User: The target is imidazole glycerol phosphate synthase subunit HisH, from Pseudothermotoga.

Target sequence: MNVAIVSSMPGNVMNLYRALKGLEQSLNVELLEKPSQSSFDVIFLPGVGHFEEAMRRLGENEMDKFLLNQAEKSFIVGICLGMQILFEESEESVSSRSVRGLGLLEGKVTKLKAQVLPHVGWNQVRFQNDKFKDLDGRYFYFVHSYRVLCEESLVVATCEYEEEFPVVVMKDKVLGVQFHPEKSHAVGKAFLKRVLECASSQR

Starting minibinder: MTDAEIERRVQELLELHRQDPEALRPVMGELWPQAGQQPVNLRGVSEEDIESIILTTLENIQDIEDIRNGRPPRHQ

The two are predicted to dock like this:
């Protein structure tokens, strides 16, 4: 299985790399700062920081166009900010104007409605999909101030932090996760394993 | 903290959890203030998940300490 990790924007790239190699040492994992002619079974998009800056950096190298083209061929996994940029737009901007995302998933990004932001720490996740059933009720590591708003049909898992919100979404070959599996130790590795199994079954 | 010190602290906090799952909450709140404010039901959490929670917390603290001393964070 050929795996790419996008490194064009800030993210927990090395934590993710180590977590994936720890699951399956034979995985061919490549870091991508710019578009590649290679074929990938799975492309991970880890991200931290601001939505608008992330989209700007992806645009500089035409990585945004590369990802849109790859979405028909490769299973794309967005993590934290990387999940959010899969959506059509975000309220997170320096200009107070909405910023366009990749638009691979229908919906938008808005500020989490909570008194204390960011949402930092371990919180319980409820999975609604049979492929992740053994992870239902487990605890994962969160650090974010924004959340996605999307149709129920996309939702694989939810979390509650003063409001209930989607934390895993999936449609076709696109999956988004709001928590950080690469910083969640054992349960995070179990989640990544299920994601790779999903990718294999949809090829 | 050294790797040996982290491991020893992990075992201490796991033992605290085994004796009284809710006794861990104030200790975790002192180490990671936002964790103590969350409505986490520590009684219903598996020991594997408790170990993961403790490890990430201590690693985050170690990264902060490394940055303060001009070293790169080792758990990023």
């Amino acid at each position: 299985m050929n795996v790419a990790i996008v490194s064009s924007m800030p993210g927990n790239v090395m934590n993710l790399y180590r977590a994936l190699k720890g699951l399956e040492q034979s995985l061919n994992v490549e870091l991508l700062e710019k578009p590649s002619q290679s074929s990938f079974d799975v492309i991970f998009l880890p991200g931290v920081g601001h939505f608008e800056e992330a989209m700007r950096r992806l645009g500089e190298n035409e990585m945004d166009k590369f990802l849109l083209n790859q979405a028909e061929k490769s299973f794309i996994v967005g993590i934290c900010l990387g999940m959010q940029i899969l959506f059509e737009e975000s309220e997170e901007s320096v200009s107070s104007r909405s910023v366009r995302g990749l638009g691979l998933l229908e919906g938008k990004v808005t500020k989490l409605k909570a008194q204390v932001l960011p949402h930092v720490g371990w919180n319980q996740v409820r999975f609604q999909n049979d492929k992740f059933k053994d992870l239902d009720g487990r605890y994962f590591y969160f650090v974010h101030s924004y959340r996605v708003l999307c149709e129920e049909s996309l939702v694989v898992a939810t979390c509650e932090y003063e409001e209930e919100f989607p934390v895993v979404v999936m449609k076709d070959k696109v999956l988004g996760v709001q928590f950080h599996p690469e910083k969640s130790h054992a349960v995070g590795k179990a989640f990544l394993k299920r994601v790779l199994e999903c990718a294999s079954s949809q090829r | 903290m050294t790797d040996a010190e982290i491991e020893r602290r992990v075992q201490e906090l796991l033992e605290l959890h085994r004796q009284d799952p809710e006794a861990l909450r104030p200790v975790m709140g002192e180490l990671w203030p936002q964790a103590g404010q969350q409505p986490v039901n520590l009684r219903g959490v598996s020991e594997e998940d408790i170990e993961s929670i403790i490890l990430t917390t201590l690693e985050n603290i170690q990264d902060i300490e490394d940055i303060r001393n001009g070293r790169p964070p080792r758990h990023q």

Expert: All structures and binding effects discussed here are computed predictions, not measurements.

User: The first mutant is N41W, in a binder loop where Asn41 grazes target Tyr139. What happens?

Expert: The modelled interface holds level, so the starting design remains the template. Trp41 finds no lasting partner, and binder Val45 loses touch with target Tyr139. The extra bulk apparently goes unused.

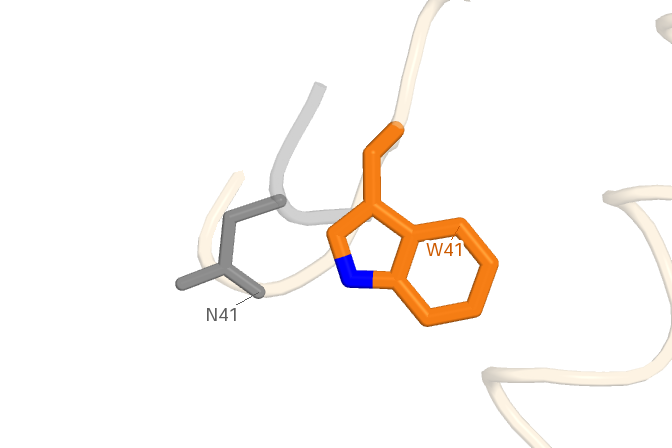
N41W, with the old binder overlaid on the new pose, the old side chain gray and the new one orange; target residues, blue in close-ups, are too distant to appear. These views use one predicted model apiece and draw its polar contacts as dashes; the description keeps to bonds found in a majority of the models.

User: What about D49S? Asp49, in the binder's third helix, forms a salt bridge with target Arg138.

Expert: The predicted effect is negative, and the swap is dropped. The mutant cannot be placed reliably on the target, probably because short, neutral serine cannot replace the charge pairing.

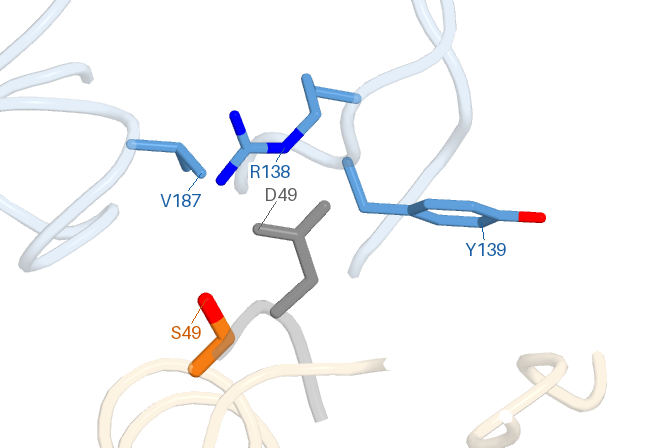
D49S beside target Arg138, Tyr139 and Val187.

User: And E48K, D49P and E59D in that helix? Glu48 and Asp49 pair with target Arg138, Glu48 also touches target Ala186, and Glu59 hydrogen-bonds to target His185.

Expert: The modelled interface deteriorates, so the template stays. The pose is uncertain. Lysine may repel the arginine, proline may distort the helix and aspartate may fall short of the histidine, but their effects cannot be separated.

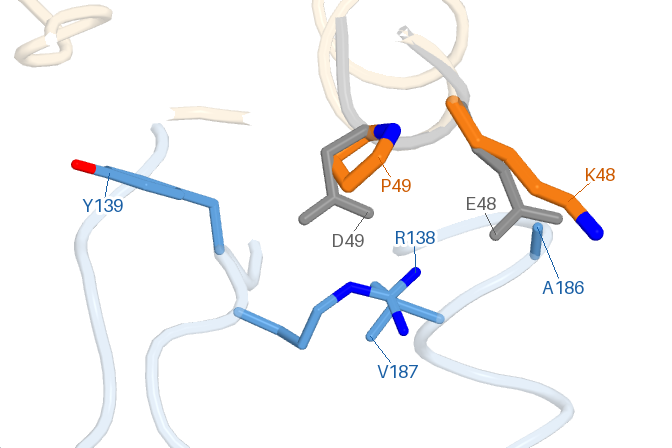
D49P and E48K overlaid on the template's pose, near target Arg138, Tyr139, Ala186 and Val187.

User: Next come V40A, I53F and T56V. Loop residue Val40 touches target Tyr139. Helical Ile53 and Thr56 meet target Trp122, and Thr56 also touches target Tyr141 and hydrogen-bonds to His185 and the Lys183 backbone.

Expert: The predicted effect is roughly neutral, and none is kept. With no dependable pose, this is weak evidence that the swaps are tolerated, especially as valine lacks threonine's hydrogen-bonding hydroxyl.

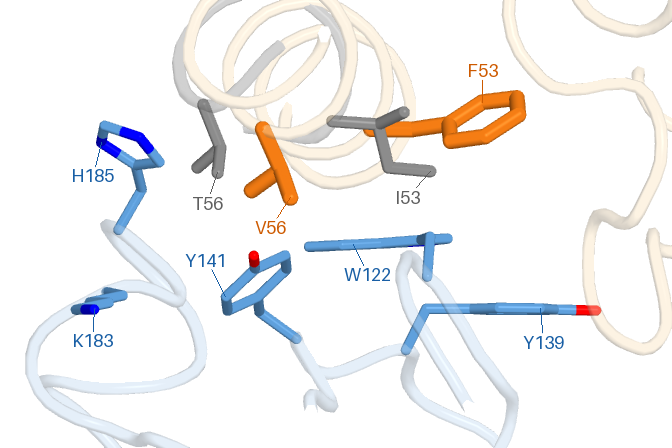
T56V and I53F among target Trp122, Tyr139, Tyr141, Lys183 and His185.

User: What does E7K do? Glu7, in the first helix, has no lasting contact with the target.

Expert: The modelled interface improves greatly, and this mutant becomes the template. Lys7 also stays clear of the target, but the pose shifts. Binder Gln37 now meets target Gly121, binder Val40 meets target Trp122, and binder Gln38 forms a backbone-to-backbone hydrogen bond with target Val120. The contacts don't explain how a distant charge reversal seats this loop.

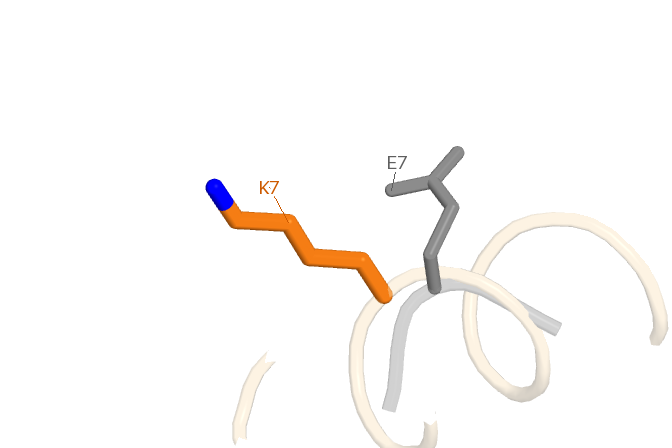
E7K, with no target residue close enough to draw.

User: How about S52N with I53M? Both third-helix residues rest against target Trp122, and Ser52 also touches target His185.

Expert: The predicted effect is strongly negative, and the pair is set aside. Asn52 adds a hydrogen bond to the target's Ala186 backbone, and Met53 reaches target Tyr139. However, the binder shifts, bringing its Leu31 and Pro33 against the target's aromatic rings and undoing the new loop contacts of Gln37, Gln38 and Val40. That loss probably outweighs the local gains.

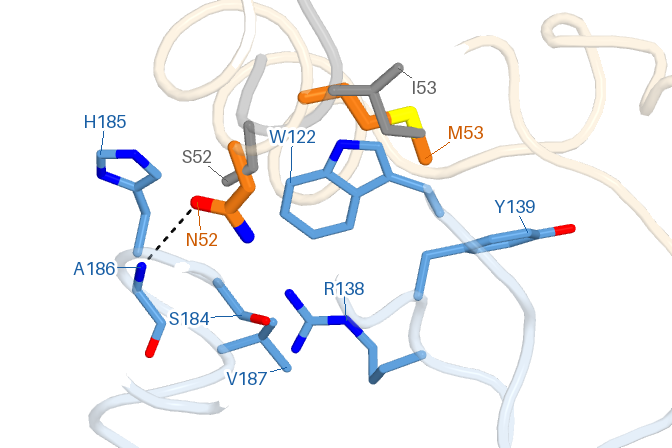
S52N and I53M near target Trp122, Tyr139, His185 and Ala186.

User: And N41D with I53M? Asn41 skims target Tyr139, while Ile53 leans on target Trp122.

Expert: The modelled interface deteriorates, leaving the template in place. Asp41 has no steady partner, and Met53 again spans target Trp122 and Tyr139. The pose shifts and gains hydrogen bonds elsewhere, but the same loop contacts disappear, which is the likely cost.

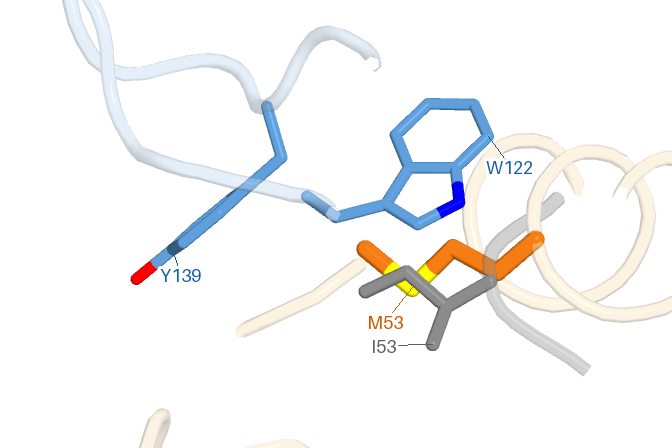
I53M against target Trp122 and Tyr139.

User: What about P33A with S52N? Pro33, in the second helix, has no regular partner, and Ser52 touches target Trp122 and His185.

Expert: The predicted effect is about nil, so neither is adopted. Ala33 stays off the target and Asn52 keeps serine's partners, while binder Glu48 loses target Ala186. Asparagine seems to fit here without adding much.

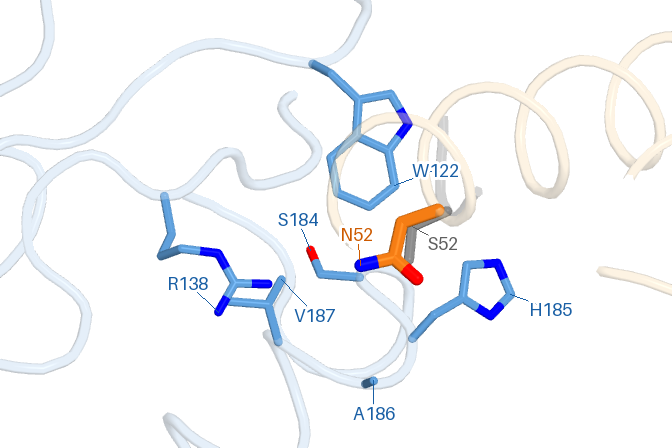
S52N near target Trp122, His185 and Ala186.

User: Next is H75F, in the binder's tail, where His75 brushes target Asn15 and Lys183.

Expert: The modelled interface deteriorates sharply, and the swap is not kept. Phe75 settles against target Val48 in a shifted pose, and binder Trp32 and Ile67 find target partners. The binder loop's hold on target Val120, Gly121 and Trp122 is lost again, suggesting that the new hydrophobic contacts are a poor trade.

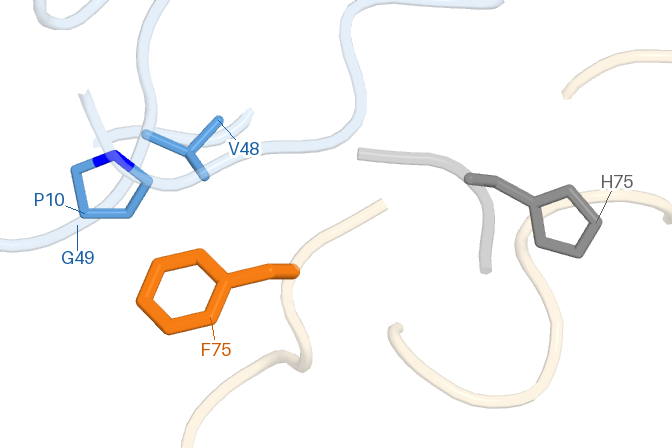
H75F, with the old binder overlaid on the new pose, near target Pro10, Val48 and Gly49.

User: What if P26A and P33A accompany H75F? Neither second-helix proline holds on to the target, and His75 only skims it.

Expert: This time the predicted effect is positive, and all three enter the template. The alanines make no steady contact, Phe75 hydrogen-bonds through its backbone to target Asn15, and binder Gln37 gains target Val120. Replacing prolines may steady the helix and help keep the neighboring loop seated, though no single swap can be credited.

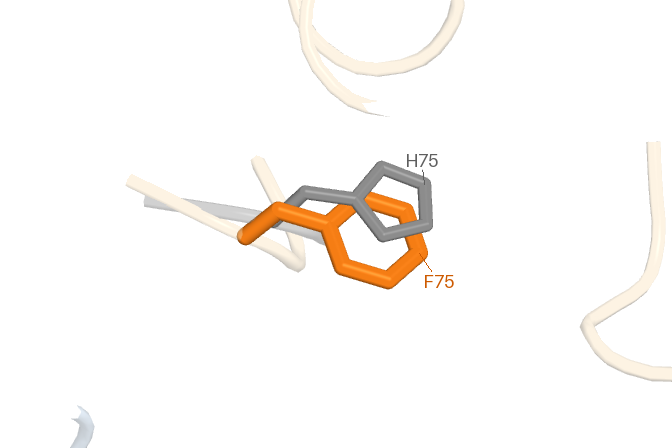
H75F, with no target residue near enough to be shown.

User: How do G36W, S52A and I53A fare? Loop residue Gly36 lightly touches target Val120. Ser52 and Ile53 lie against target Trp122, with Ser52 also on His185.

Expert: The modelled interface deteriorates badly, and the template stands. No reliable pose emerges. The alanines may leave the target tryptophan poorly covered, or Trp36 may crowd the binder loop.

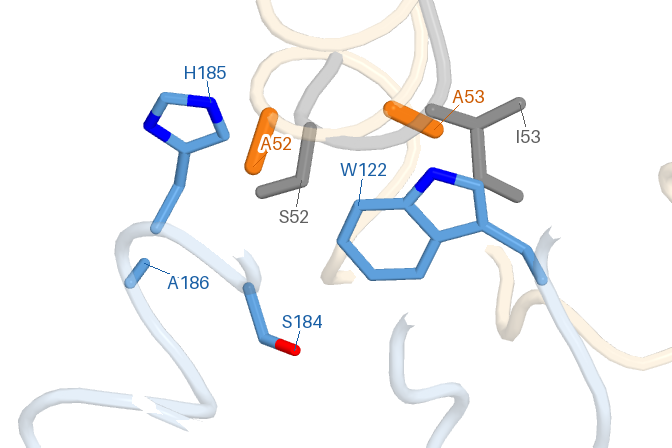
S52A and I53A overlaid on the template's pose, near target Trp122, His185 and Ala186.

User: And N60D with F75V? Asn60, in the third helix, hydrogen-bonds to target Tyr141, and the Phe75 backbone bonds to target Asn15.

Expert: A large negative effect is predicted, so both are discarded. Asp60 keeps its hydrogen bond and adds a salt bridge to target Lys183. Yet Val75 only grazes target Asn15, and binder Asp49 loses its packing against target Tyr139. Those losses may contribute, but the contacts don't fully explain so steep a drop.

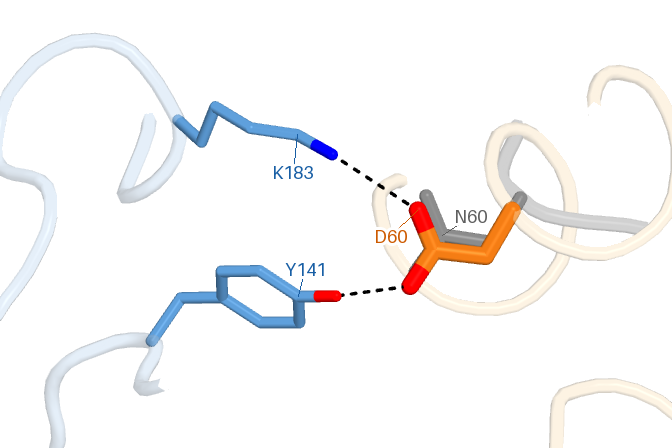
N60D beside target Tyr141 and Lys183.

User: What about G36D, Q37G and L55V? Gly36 brushes target Val120, Gln37 lies against target Val120 and Gly121, and helical Leu55 rests on target His185.

Expert: The predicted effect is heavily negative, and none carries forward. The binder's placement is uncertain. Removing the Gln37 side chain could loosen the loop, while valine is shorter than leucine and less suited to a helix.

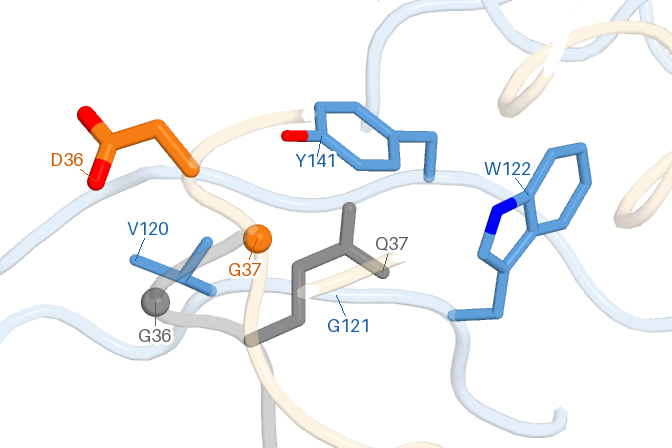
Q37G and G36D near target Val120, Gly121, Trp122 and Tyr141.

User: Then Q38T, S52E and L55V? Gln38 bonds to the target's Val120 backbone and touches its Tyr161. Ser52 and Leu55 meet target His185, and Ser52 also meets Trp122.

Expert: Again the modelled interface deteriorates severely, and the template is unchanged. There is no trustworthy pose. Threonine might not reach the tyrosine, and glutamate might be costly to bury beside the tryptophan. L55V appears in both of these mutants but never alone, so its share is unknown.

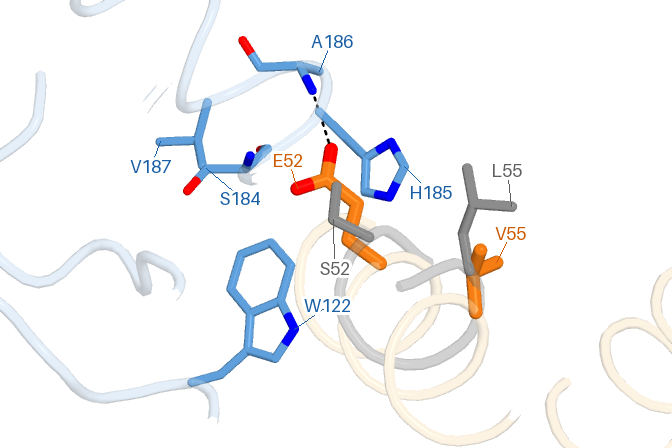
S52E and L55V near target Trp122, His185 and Ala186.

User: How about Q37L, V45T and D49E? Gln37 touches target Val120 and Gly121, and loop residue Val45 touches target Tyr139. Asp49 pairs with target Arg138, lies against Tyr139 and hydrogen-bonds to its backbone.

Expert: The predicted effect is markedly negative, so these are left out. The pose is unresolved. Glutamate keeps the charge but may be too long for aspartate's bonding geometry, although the altered polarity at binder positions 37 and 45 could equally be responsible.

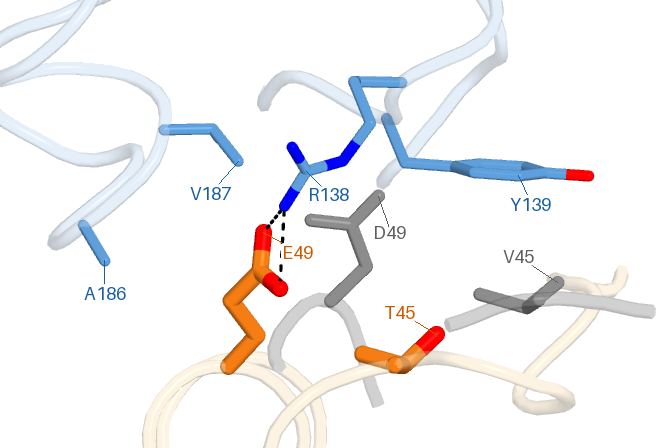
D49E and V45T near target Arg138, Tyr139, Ala186 and Val187.

User: What do S52N and I53M do on the current template? Ser52 and Ile53 still touch target Trp122, and Ser52 also touches His185.

Expert: The modelled interface improves, and both are kept. As before, Asn52 bonds to the target's Ala186 backbone and Met53 reaches target Tyr139. Now, though, the loop stays seated, and binder Gln37 adds target Tyr141. The template has since acquired P26A, P33A and H75F, which plausibly let the pair add contacts without displacing the binder.

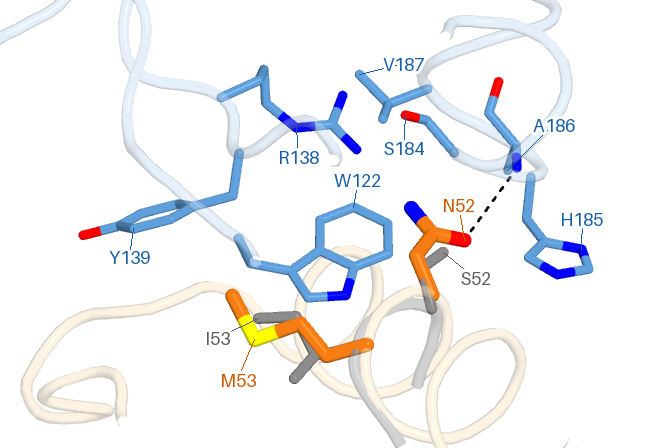
S52N and I53M among target Trp122, Tyr139, His185 and Ala186.

User: Which design is best overall, and what does this target want from a binder?

Expert: The best carries E7K, P26A, P33A, S52N, I53M and H75F. Its modelled interface is confident and greatly improved over the start.

Final sequence: MTDAEIKRRVQELLELHRQDPEALRAVMGELWAQAGQQPVNLRGVSEEDIENMILTTLENIQDIEDIRNGRPPRFQ

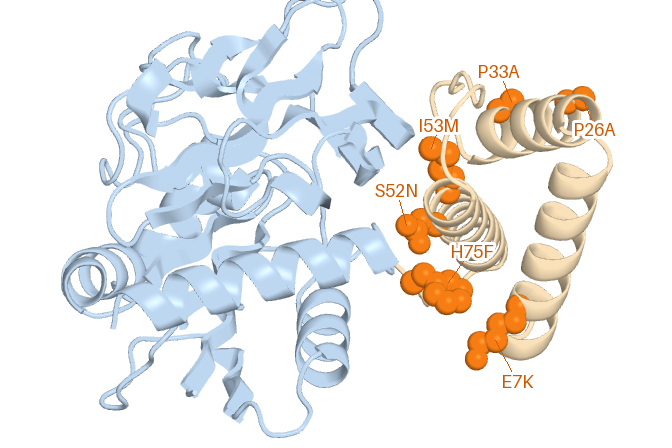
The final complex, with the target pale blue, the binder pale orange and side chains that differ from the start as orange spheres.

The predictions favor a helix and a loop that together cover target Trp122 and Tyr139, using hydrophobic binder side chains at Val40, Val45 and Met53. The binder's Gln37 and Gln38 should lie along target Val120 and Gly121, with the backbone hydrogen bond intact.

On the helix, they favor acids at binder positions 48 and 49 facing target Arg138, particularly aspartate at 49. Polar Asn52, Thr56, Glu59 and Asn60 supply hydrogen bonds to target Ala186, His185, Lys183 and Tyr141, while binder Leu55 rests on the histidine. Away from this core, the favored binder has lysine at 7, alanines at 26 and 33, and phenylalanine at 75, whose backbone meets target Asn15.

The predictions argue against removing Asp49 and, less certainly, against trimming the side chains that meet target Trp122 and His185. Above all, they disfavor gaining contacts at the cost of unseating the loop, a risk that appears to depend on the rest of the binder.